User: The site on this MoaD/ThiS family protein mixes greasy side chains with charged ones across strands and loops. How can a nanobody cover the former while accommodating the latter?

Target: MLVRVLLFAACRRAVENKDSIVVEVPAELDNDGREYCTVETLRKRLPEVLQKLAAHSAVAVNLEYAEAWQRVYSQDEVALIPPVSGG

Starting nanobody: QVQLQESGGGLVQAGGSLRLSCAVSGSISSLKDFDWYRQAPGKQRELVASLDSDGDTSYADSVKGRFTITRDNAKNTVYLQMNSLKPEDTAVYYCHAFRIRRSIRGLAYNYWGQGTQVTVSS

Structure prediction before any mutation:
Amino acid sequence: MLVRVLLFAACRRAVENKDSIVVEVPAELDNDGREYCTVETLRKRLPEVLQKLAAHSAVAVNLEYAEAWQRVYSQDEVALIPPVSGG
Amino acid sequence: QVQLQESGGGLVQAGGSLRLSCAVSGSISSLKDFDWYRQAPGKQRELVASLDSDGDTSYADSVKGRFTITRDNAKNTVYLQMNSLKPEDTAVYYCHAFRIRRSIRGLAYNYWGQGTQVTVSS
């Protein structure tokens, strides 16, 4: 399945200032036959250039921060949000 | 105030081809990424093809090798060439673009066309 990931700040800069990337992820099926992936699986499929930043970045799904186990569907808006510099 | 208008849908026999068009109103230079989504009855809307400003493309496995997304900058139009159509491709197809806000809220302005119906008969 394809997932568009919106990129901001340091994550944008890491990919030549692209506003998003599209990531191909292995899909699972829910009880209704809809394809989804988990946030954890999505993180593992991010380009290598983003892996270190992603480890310290939040994933938002439909404008809400998401846990690793949370499901992501093809139509969801996904963003990778780097931390605010706190130290 | 960007307007997306799809056209080119219709009824086609399995194995046939269609080319969908998405006319973009306003400056196409202000939009960097274009997508095609589709939604079959009773199913979620799914991303089937994407094209970024660098010309890189991505396709869902279900359409790889059969569908091609292209952009004609002179005509402000994005195309989806659909070959070897299957009944499973029956859906409303939506053109999509987005503009990132520089807001810390992570907001994007999403722009959708009205959709064009593709029906593939067996």

Advisor: It has to balance close packing against the cost of stripping water from charges. At the start, binder Phe98 and Ile100 lie against target Leu6, while binder aspartates pair with target Arg4 and Lys18. All structures and binding effects here are computed, not measured. Residues are numbered sequentially along each chain, not by an antibody scheme. Mutations are in the binder, and each variant is compared with the baseline, the best design so far.

User: Would S50G+I100V help or hurt the predicted interaction?

Advisor: Hurt, badly. Binder Ser50 in CDR2 only grazes target Arg4 and Val22, while Ile100 in CDR3 packs against target Leu6, Phe8 and Asp19. The variant has no reliable pose. Lost packing or a looser backbone could be responsible.

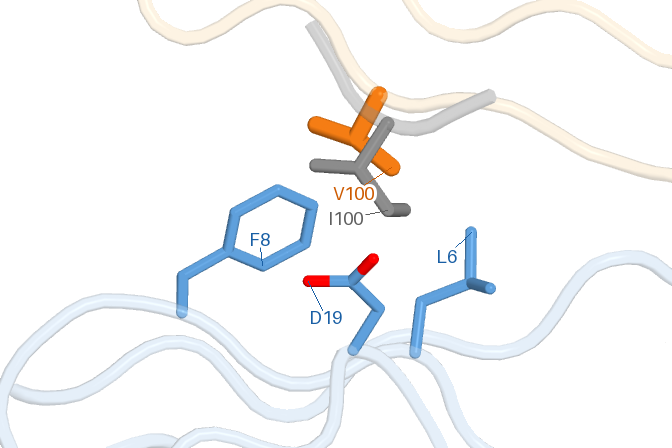
I100V laid onto the baseline pose near target Leu6, Phe8 and Asp19, with the old side chain gray, the new one orange and target residues blue. Dashes in these pictures mark polar contacts in a single prediction; the text follows the consensus of the predictions, so the two can differ.

User: How does F98Y+I100N alter the interaction?

Advisor: It is predicted to diminish, and the pose becomes uncertain. Binder Phe98, also in CDR3, normally rests on target Arg4, Leu6 and Ser20. Both mutations bring polar groups toward that leucine, which may be costly.

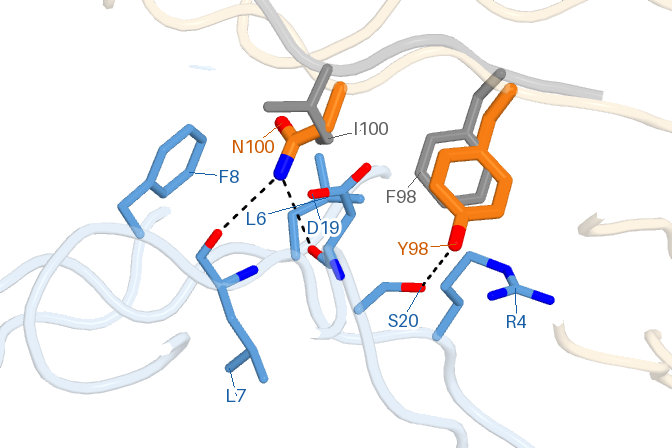
F98Y+I100N with target Arg4, Leu6, Phe8, Asp19 and Ser20.

User: Up, down or flat: where does F98Y+G106A take predicted binding?

Advisor: Far down, with no dependable pose. Binder Gly106 in CDR3 only brushes target Phe8. Alanine could restrict the loop, or the tyrosine hydroxyl could fit poorly; neither is tested alone.

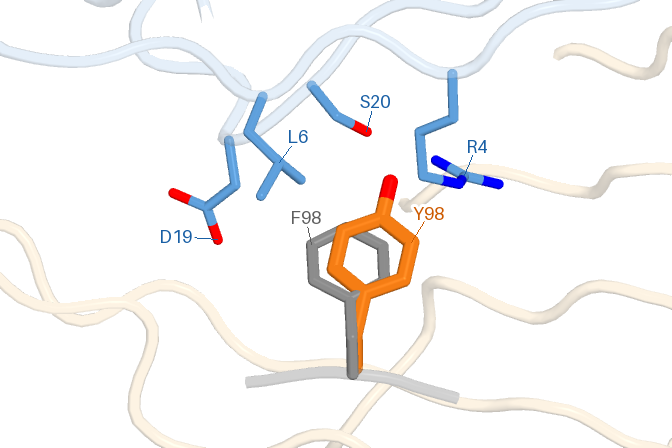
F98Y laid onto the baseline pose beside target Arg4, Leu6, Asp19 and Ser20.

User: Is F98Q+I100K a gain, a loss or neutral?

Advisor: A large predicted loss, with no clear placement. An amide and a charge replace the binder's hydrophobic cover over target Leu6 and Phe8, probably a poor match despite nearby target Asp19.

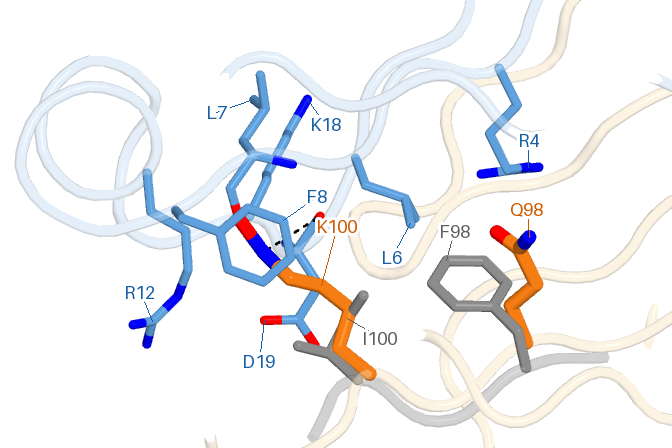
F98Q+I100K with target Arg4, Leu6, Phe8 and Asp19.

User: Would D35T+S58N help or hurt?

Advisor: Neither, really, by prediction. Binder Asp35 in CDR1 forms a salt bridge with target Arg4, which threonine hardly reaches. In CDR2, Asn58 keeps serine's contact with target Val22 but loses Leu2. Binder Phe98 adds packing on target Asp19, perhaps compensating.

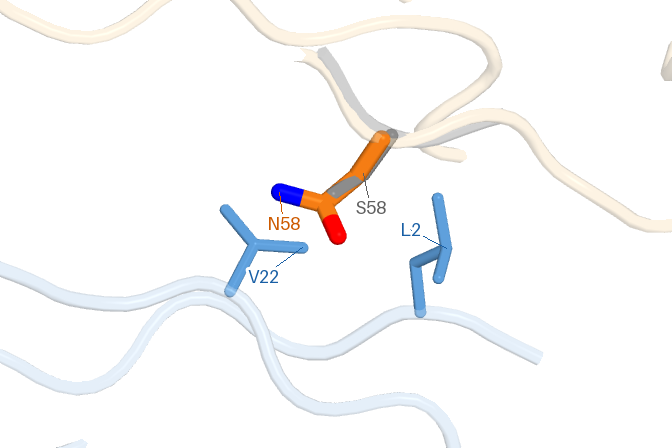
S58N beside target Leu2 and Val22.

User: What does D35G alone do to the interaction?

Advisor: It leaves the predicted interaction about the same. The bridge to target Arg4 disappears, while binder Leu47 gains packing on target Val22 and binder Leu107 on target Leu6. The bridge seems dispensable, perhaps because pairing the charges barely repays their desolvation.

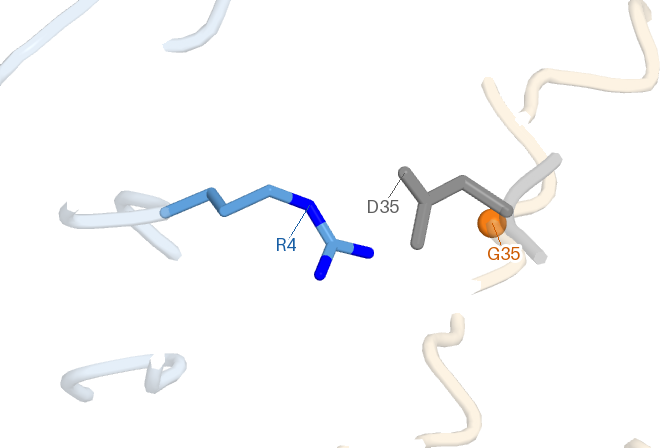
D35G beside target Arg4.

User: Up, down or flat for S50L+Y59F?

Advisor: Sharply down in the prediction, without a trustworthy pose. Both CDR2 residues start with marginal contacts, Ser50 to target Arg4 and Val22, and Tyr59 to target Leu2. Such light contacts do not explain the drop.

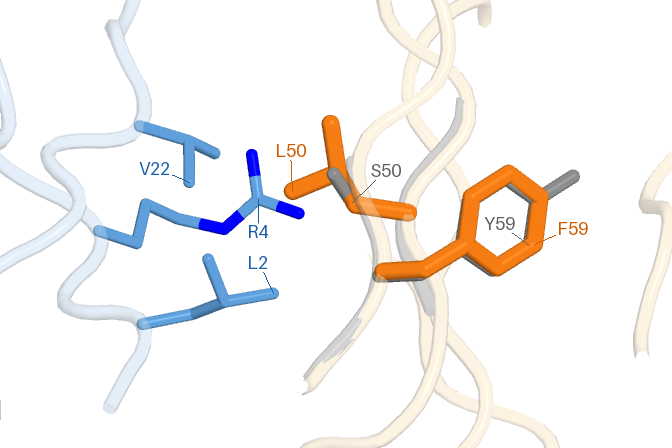
S50L+Y59F with target Leu2, Arg4 and Val22.

User: How would you label F98A+I100F: gain, loss or neutral?

Advisor: A heavy predicted loss, with the pose unresolved. Alanine removes the binder's ring over target Arg4, Leu6 and Ser20, and a ring at position 100 apparently cannot stand in for it.

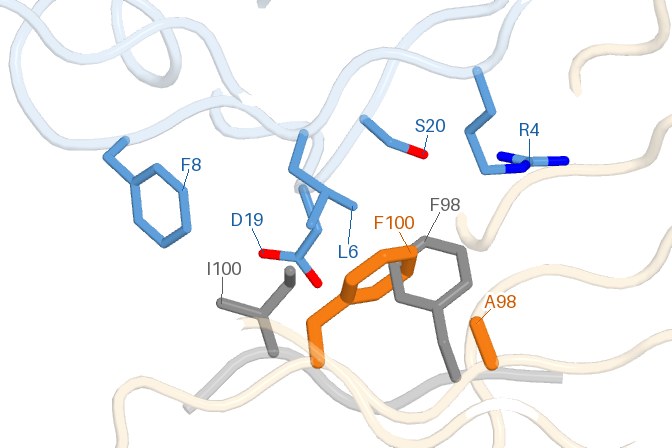
F98A+I100F with target Arg4, Leu6, Phe8, Asp19 and Ser20.

User: Does I100W help or hurt?

Advisor: It is predicted to hurt greatly, and no convincing pose remains. Tryptophan is also hydrophobic, but its broad, rigid indole probably cannot fit where isoleucine meets target Leu6, Phe8 and Asp19.

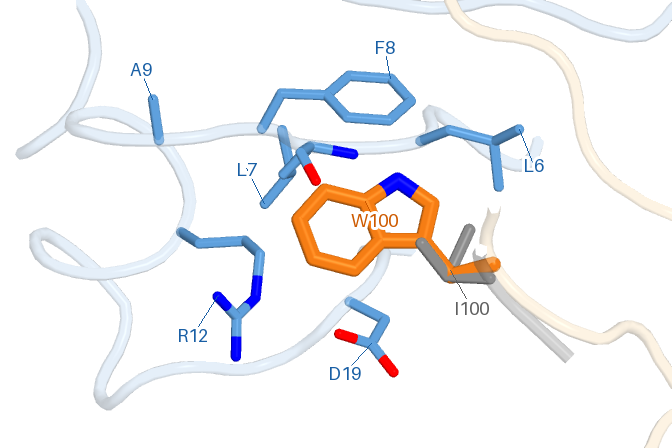
I100W near target Leu6, Phe8, Arg12 and Asp19.

User: How does D35I+F98D change the interaction?

Advisor: The modelled interaction is greatly diminished, with no settled pose. The binder gives up both its Asp35 bridge to target Arg4 and its Phe98 ring. Since the bridge seems dispensable, a carboxylate near target Leu6 and Asp19 is the likelier problem, though this is not isolated.

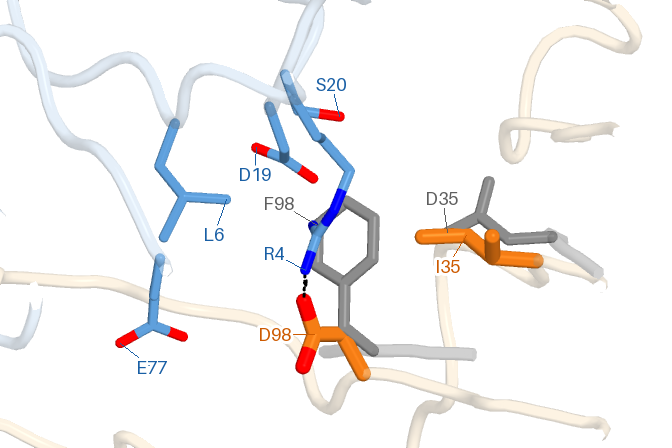
F98D+D35I with target Arg4, Leu6, Asp19 and Ser20.

User: Does D35Y send binding up, down or leave it flat?

Advisor: Up, as predicted, and this becomes the baseline. In place of the salt bridge, binder Tyr35 packs on target Arg4 and hydrogen-bonds to Ser20. Arginine's long stem and flat head offer surface that a ring can cover, which may explain the gain.

Binder His96 also gains a hydrogen bond to target Arg4, Leu47 packs on target Val22, and Phe98 on target Asp19. Binder Asp54 and Ile100 lose packing on target Lys18 and Leu6, respectively.

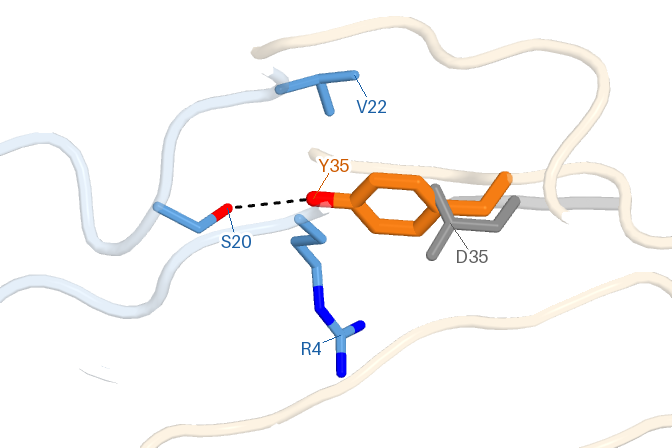
D35Y with target Arg4, Ser20 and Val22.

User: Gain, loss or neutral for L107P?

Advisor: A large computed loss, leaving the placement uncertain. Binder Leu107 in CDR3 lies against target Phe8 and Leu63. Proline has less reach and constrains the backbone, so it may spoil both packing and loop shape.

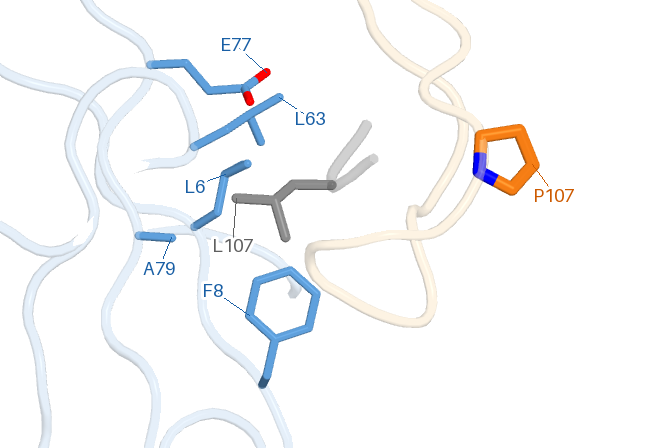
L107P laid onto the baseline pose near target Leu6, Phe8, Leu63 and Ala79.

User: Would Y35D+I104W help or hurt?

Advisor: Hurt, according to the prediction. Binder Ile104 in CDR3 has no consistent contact, whereas Trp104 reaches target Tyr65 and Ile81. Asp35 restores the bridge to target Arg4, but tyrosine's contacts go, as do hydrogen bonds from binder His96 and Asn110 to that arginine. The added packing apparently does not offset the reversion; tryptophan's own effect is unknown.

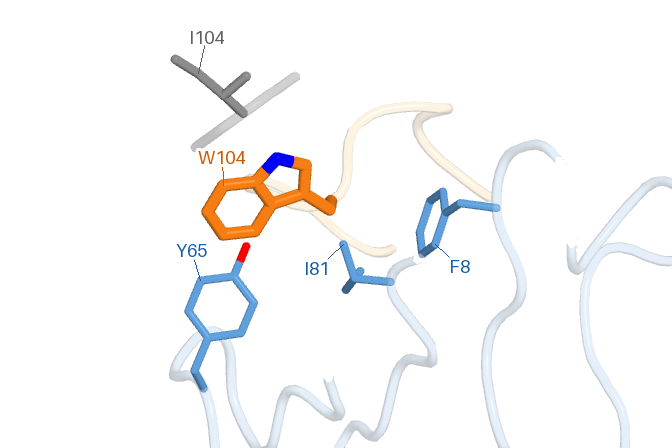
I104W, with the old binder laid onto the new pose, near target Phe8, Tyr65 and Ile81.

User: What happens to the interaction with D33V+I100W?

Advisor: It is predicted to weaken severely, with no credible pose. Binder Asp33 in CDR1 only skims target Ser20 in this baseline, while Ile100 packs on target Phe8 and Asp19. I100W causes a large drop alone, so this says little about valine.

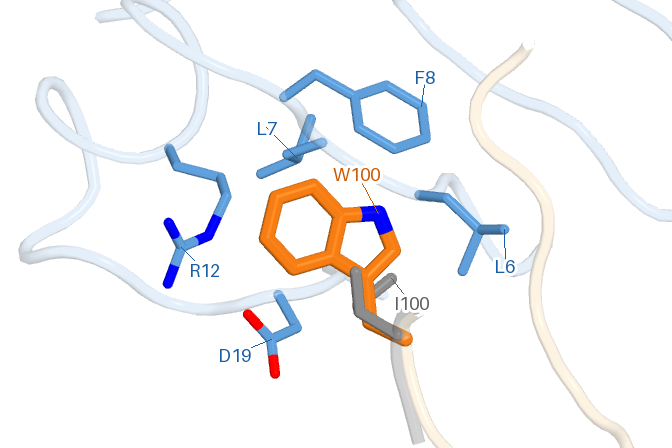
I100W beside target Leu6, Phe8, Arg12 and Asp19.

User: Up, down or flat with F98M?

Advisor: Steeply down in predicted binding, and the pose is in doubt. Binder Phe98 spans target Arg4, Leu6, Asp19 and Ser20. Methionine is greasy but flexible, and tyrosine does poorly in both its pairings, so a flat ring without a hydroxyl seems to suit this spot.

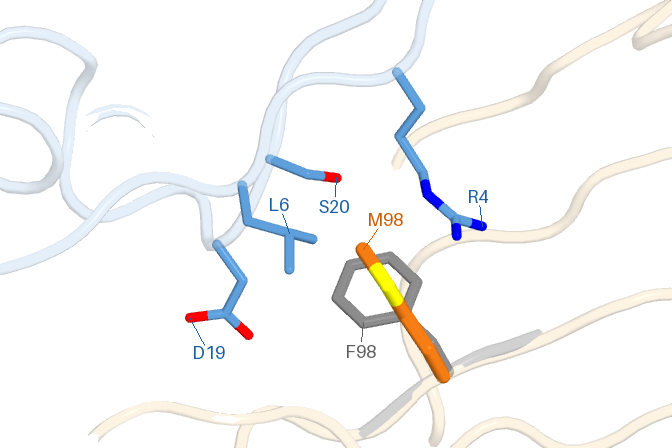
F98M with target Arg4, Leu6, Asp19 and Ser20.

User: Is S50Q a gain, a loss or neutral?

Advisor: A predicted loss. Binder Gln50 packs on target Val22, which serine scarcely reaches. However, binder Leu47 loses its backbone hydrogen bond to target Ser74, and binder Ser58 leaves target Leu2. The longer side chain may nudge its neighbors out of place.

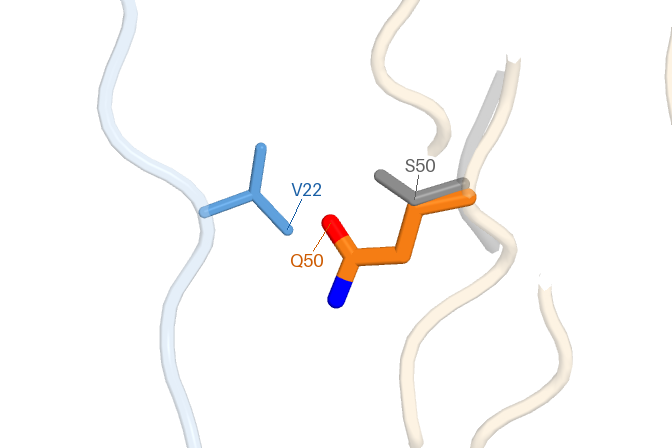
S50Q beside target Val22.

User: Would Y35L+D54I help or hurt?

Advisor: Help, by prediction, making this the baseline. Binder Leu35 still packs on target Arg4, without tyrosine's hydrogen bond to Ser20, which now bonds to binder Asp33. In CDR2, Ile54 trades a salt bridge with target Lys18 for packing on it, and removes a negative charge near target Glu16. Binder Asp52 also packs on that lysine, though a few contacts elsewhere lapse, including binder Asn110's bond to target Arg4. Relieved repulsion may contribute, but neither mutation is isolated.

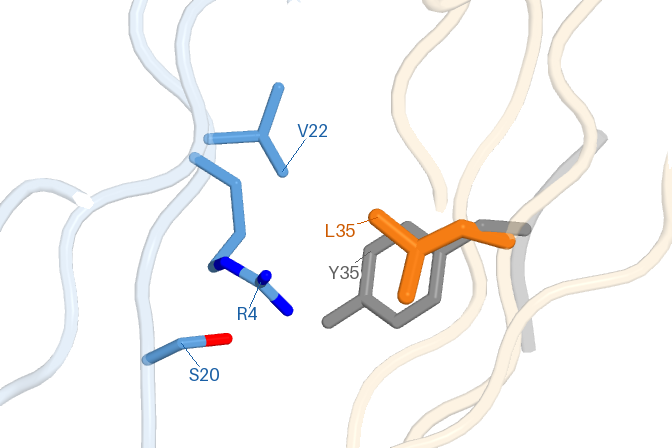
Y35L with target Arg4, Ser20 and Val22.

User: How does I100L+L107F alter the interaction?

Advisor: The predicted interaction is enhanced, and both mutations are kept. Binder Leu100 retains isoleucine's contacts with target Phe8 and Asp19 and regains Leu6. Binder Leu107 packs only on target Leu63 in the baseline, whereas Phe107 also covers Phe8, Ala60, Ala79 and Ile81. The ring seems to fill a broad hydrophobic patch, although the credit cannot be divided.

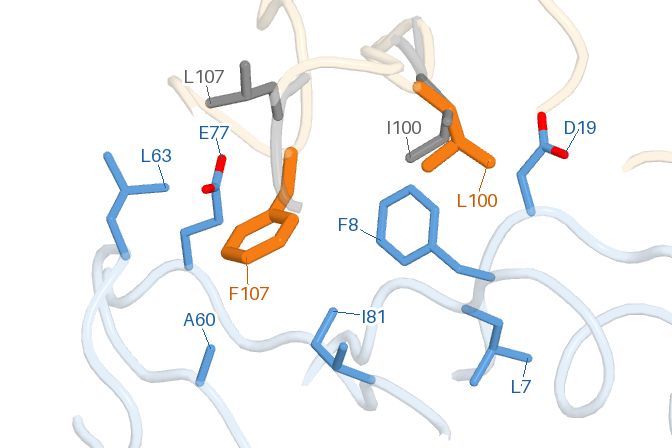
L107F+I100L with target Phe8, Asp19, Ala60, Leu63 and Ile81.

User: Which design comes out best overall?

Advisor: That last variant, which is D35L+D54I+I100L+L107F relative to the start. It is predicted to bind far better than the starting nanobody, with a confidently modelled interface.

Final nanobody: QVQLQESGGGLVQAGGSLRLSCAVSGSISSLKDFLWYRQAPGKQRELVASLDSIGDTSYADSVKGRFTITRDNAKNTVYLQMNSLKPEDTAVYYCHAFRLRRSIRGFAYNYWGQGTQVTVSS

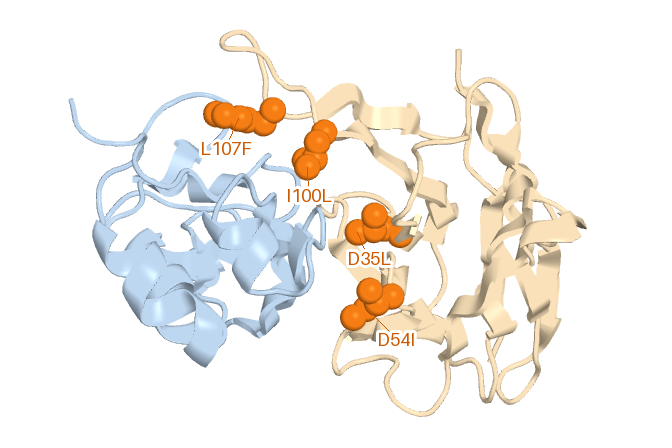
The whole final complex, with the target pale blue, the binder pale orange and side chains that differ from the start as orange spheres.

User: So what does this target want from a binder?

Advisor: The predictions favor a closely fitted hydrophobic CDR3: phenylalanine at 98 over target Arg4 and Leu6, a medium aliphatic residue such as leucine at 100 against target Leu6 and Phe8, and phenylalanine at 107 on the patch around target Leu63 and Ile81.

They also favor packing against the target's long charged side chains, with tyrosine or leucine at binder position 35 on Arg4 and, in the best combination, isoleucine at 54 on Lys18. Polar contacts remain around this core: binder Asp52 and Asp56 pair with target Lys18, Lys64 with target Glu24, Asp33 with target Ser20, and Asn110 with target Glu77.

The predictions argue against replacing binder Phe98, placing large rings or polar groups at 100, putting proline at 107, or enlarging Ser50, though several of these warnings rest on paired mutations.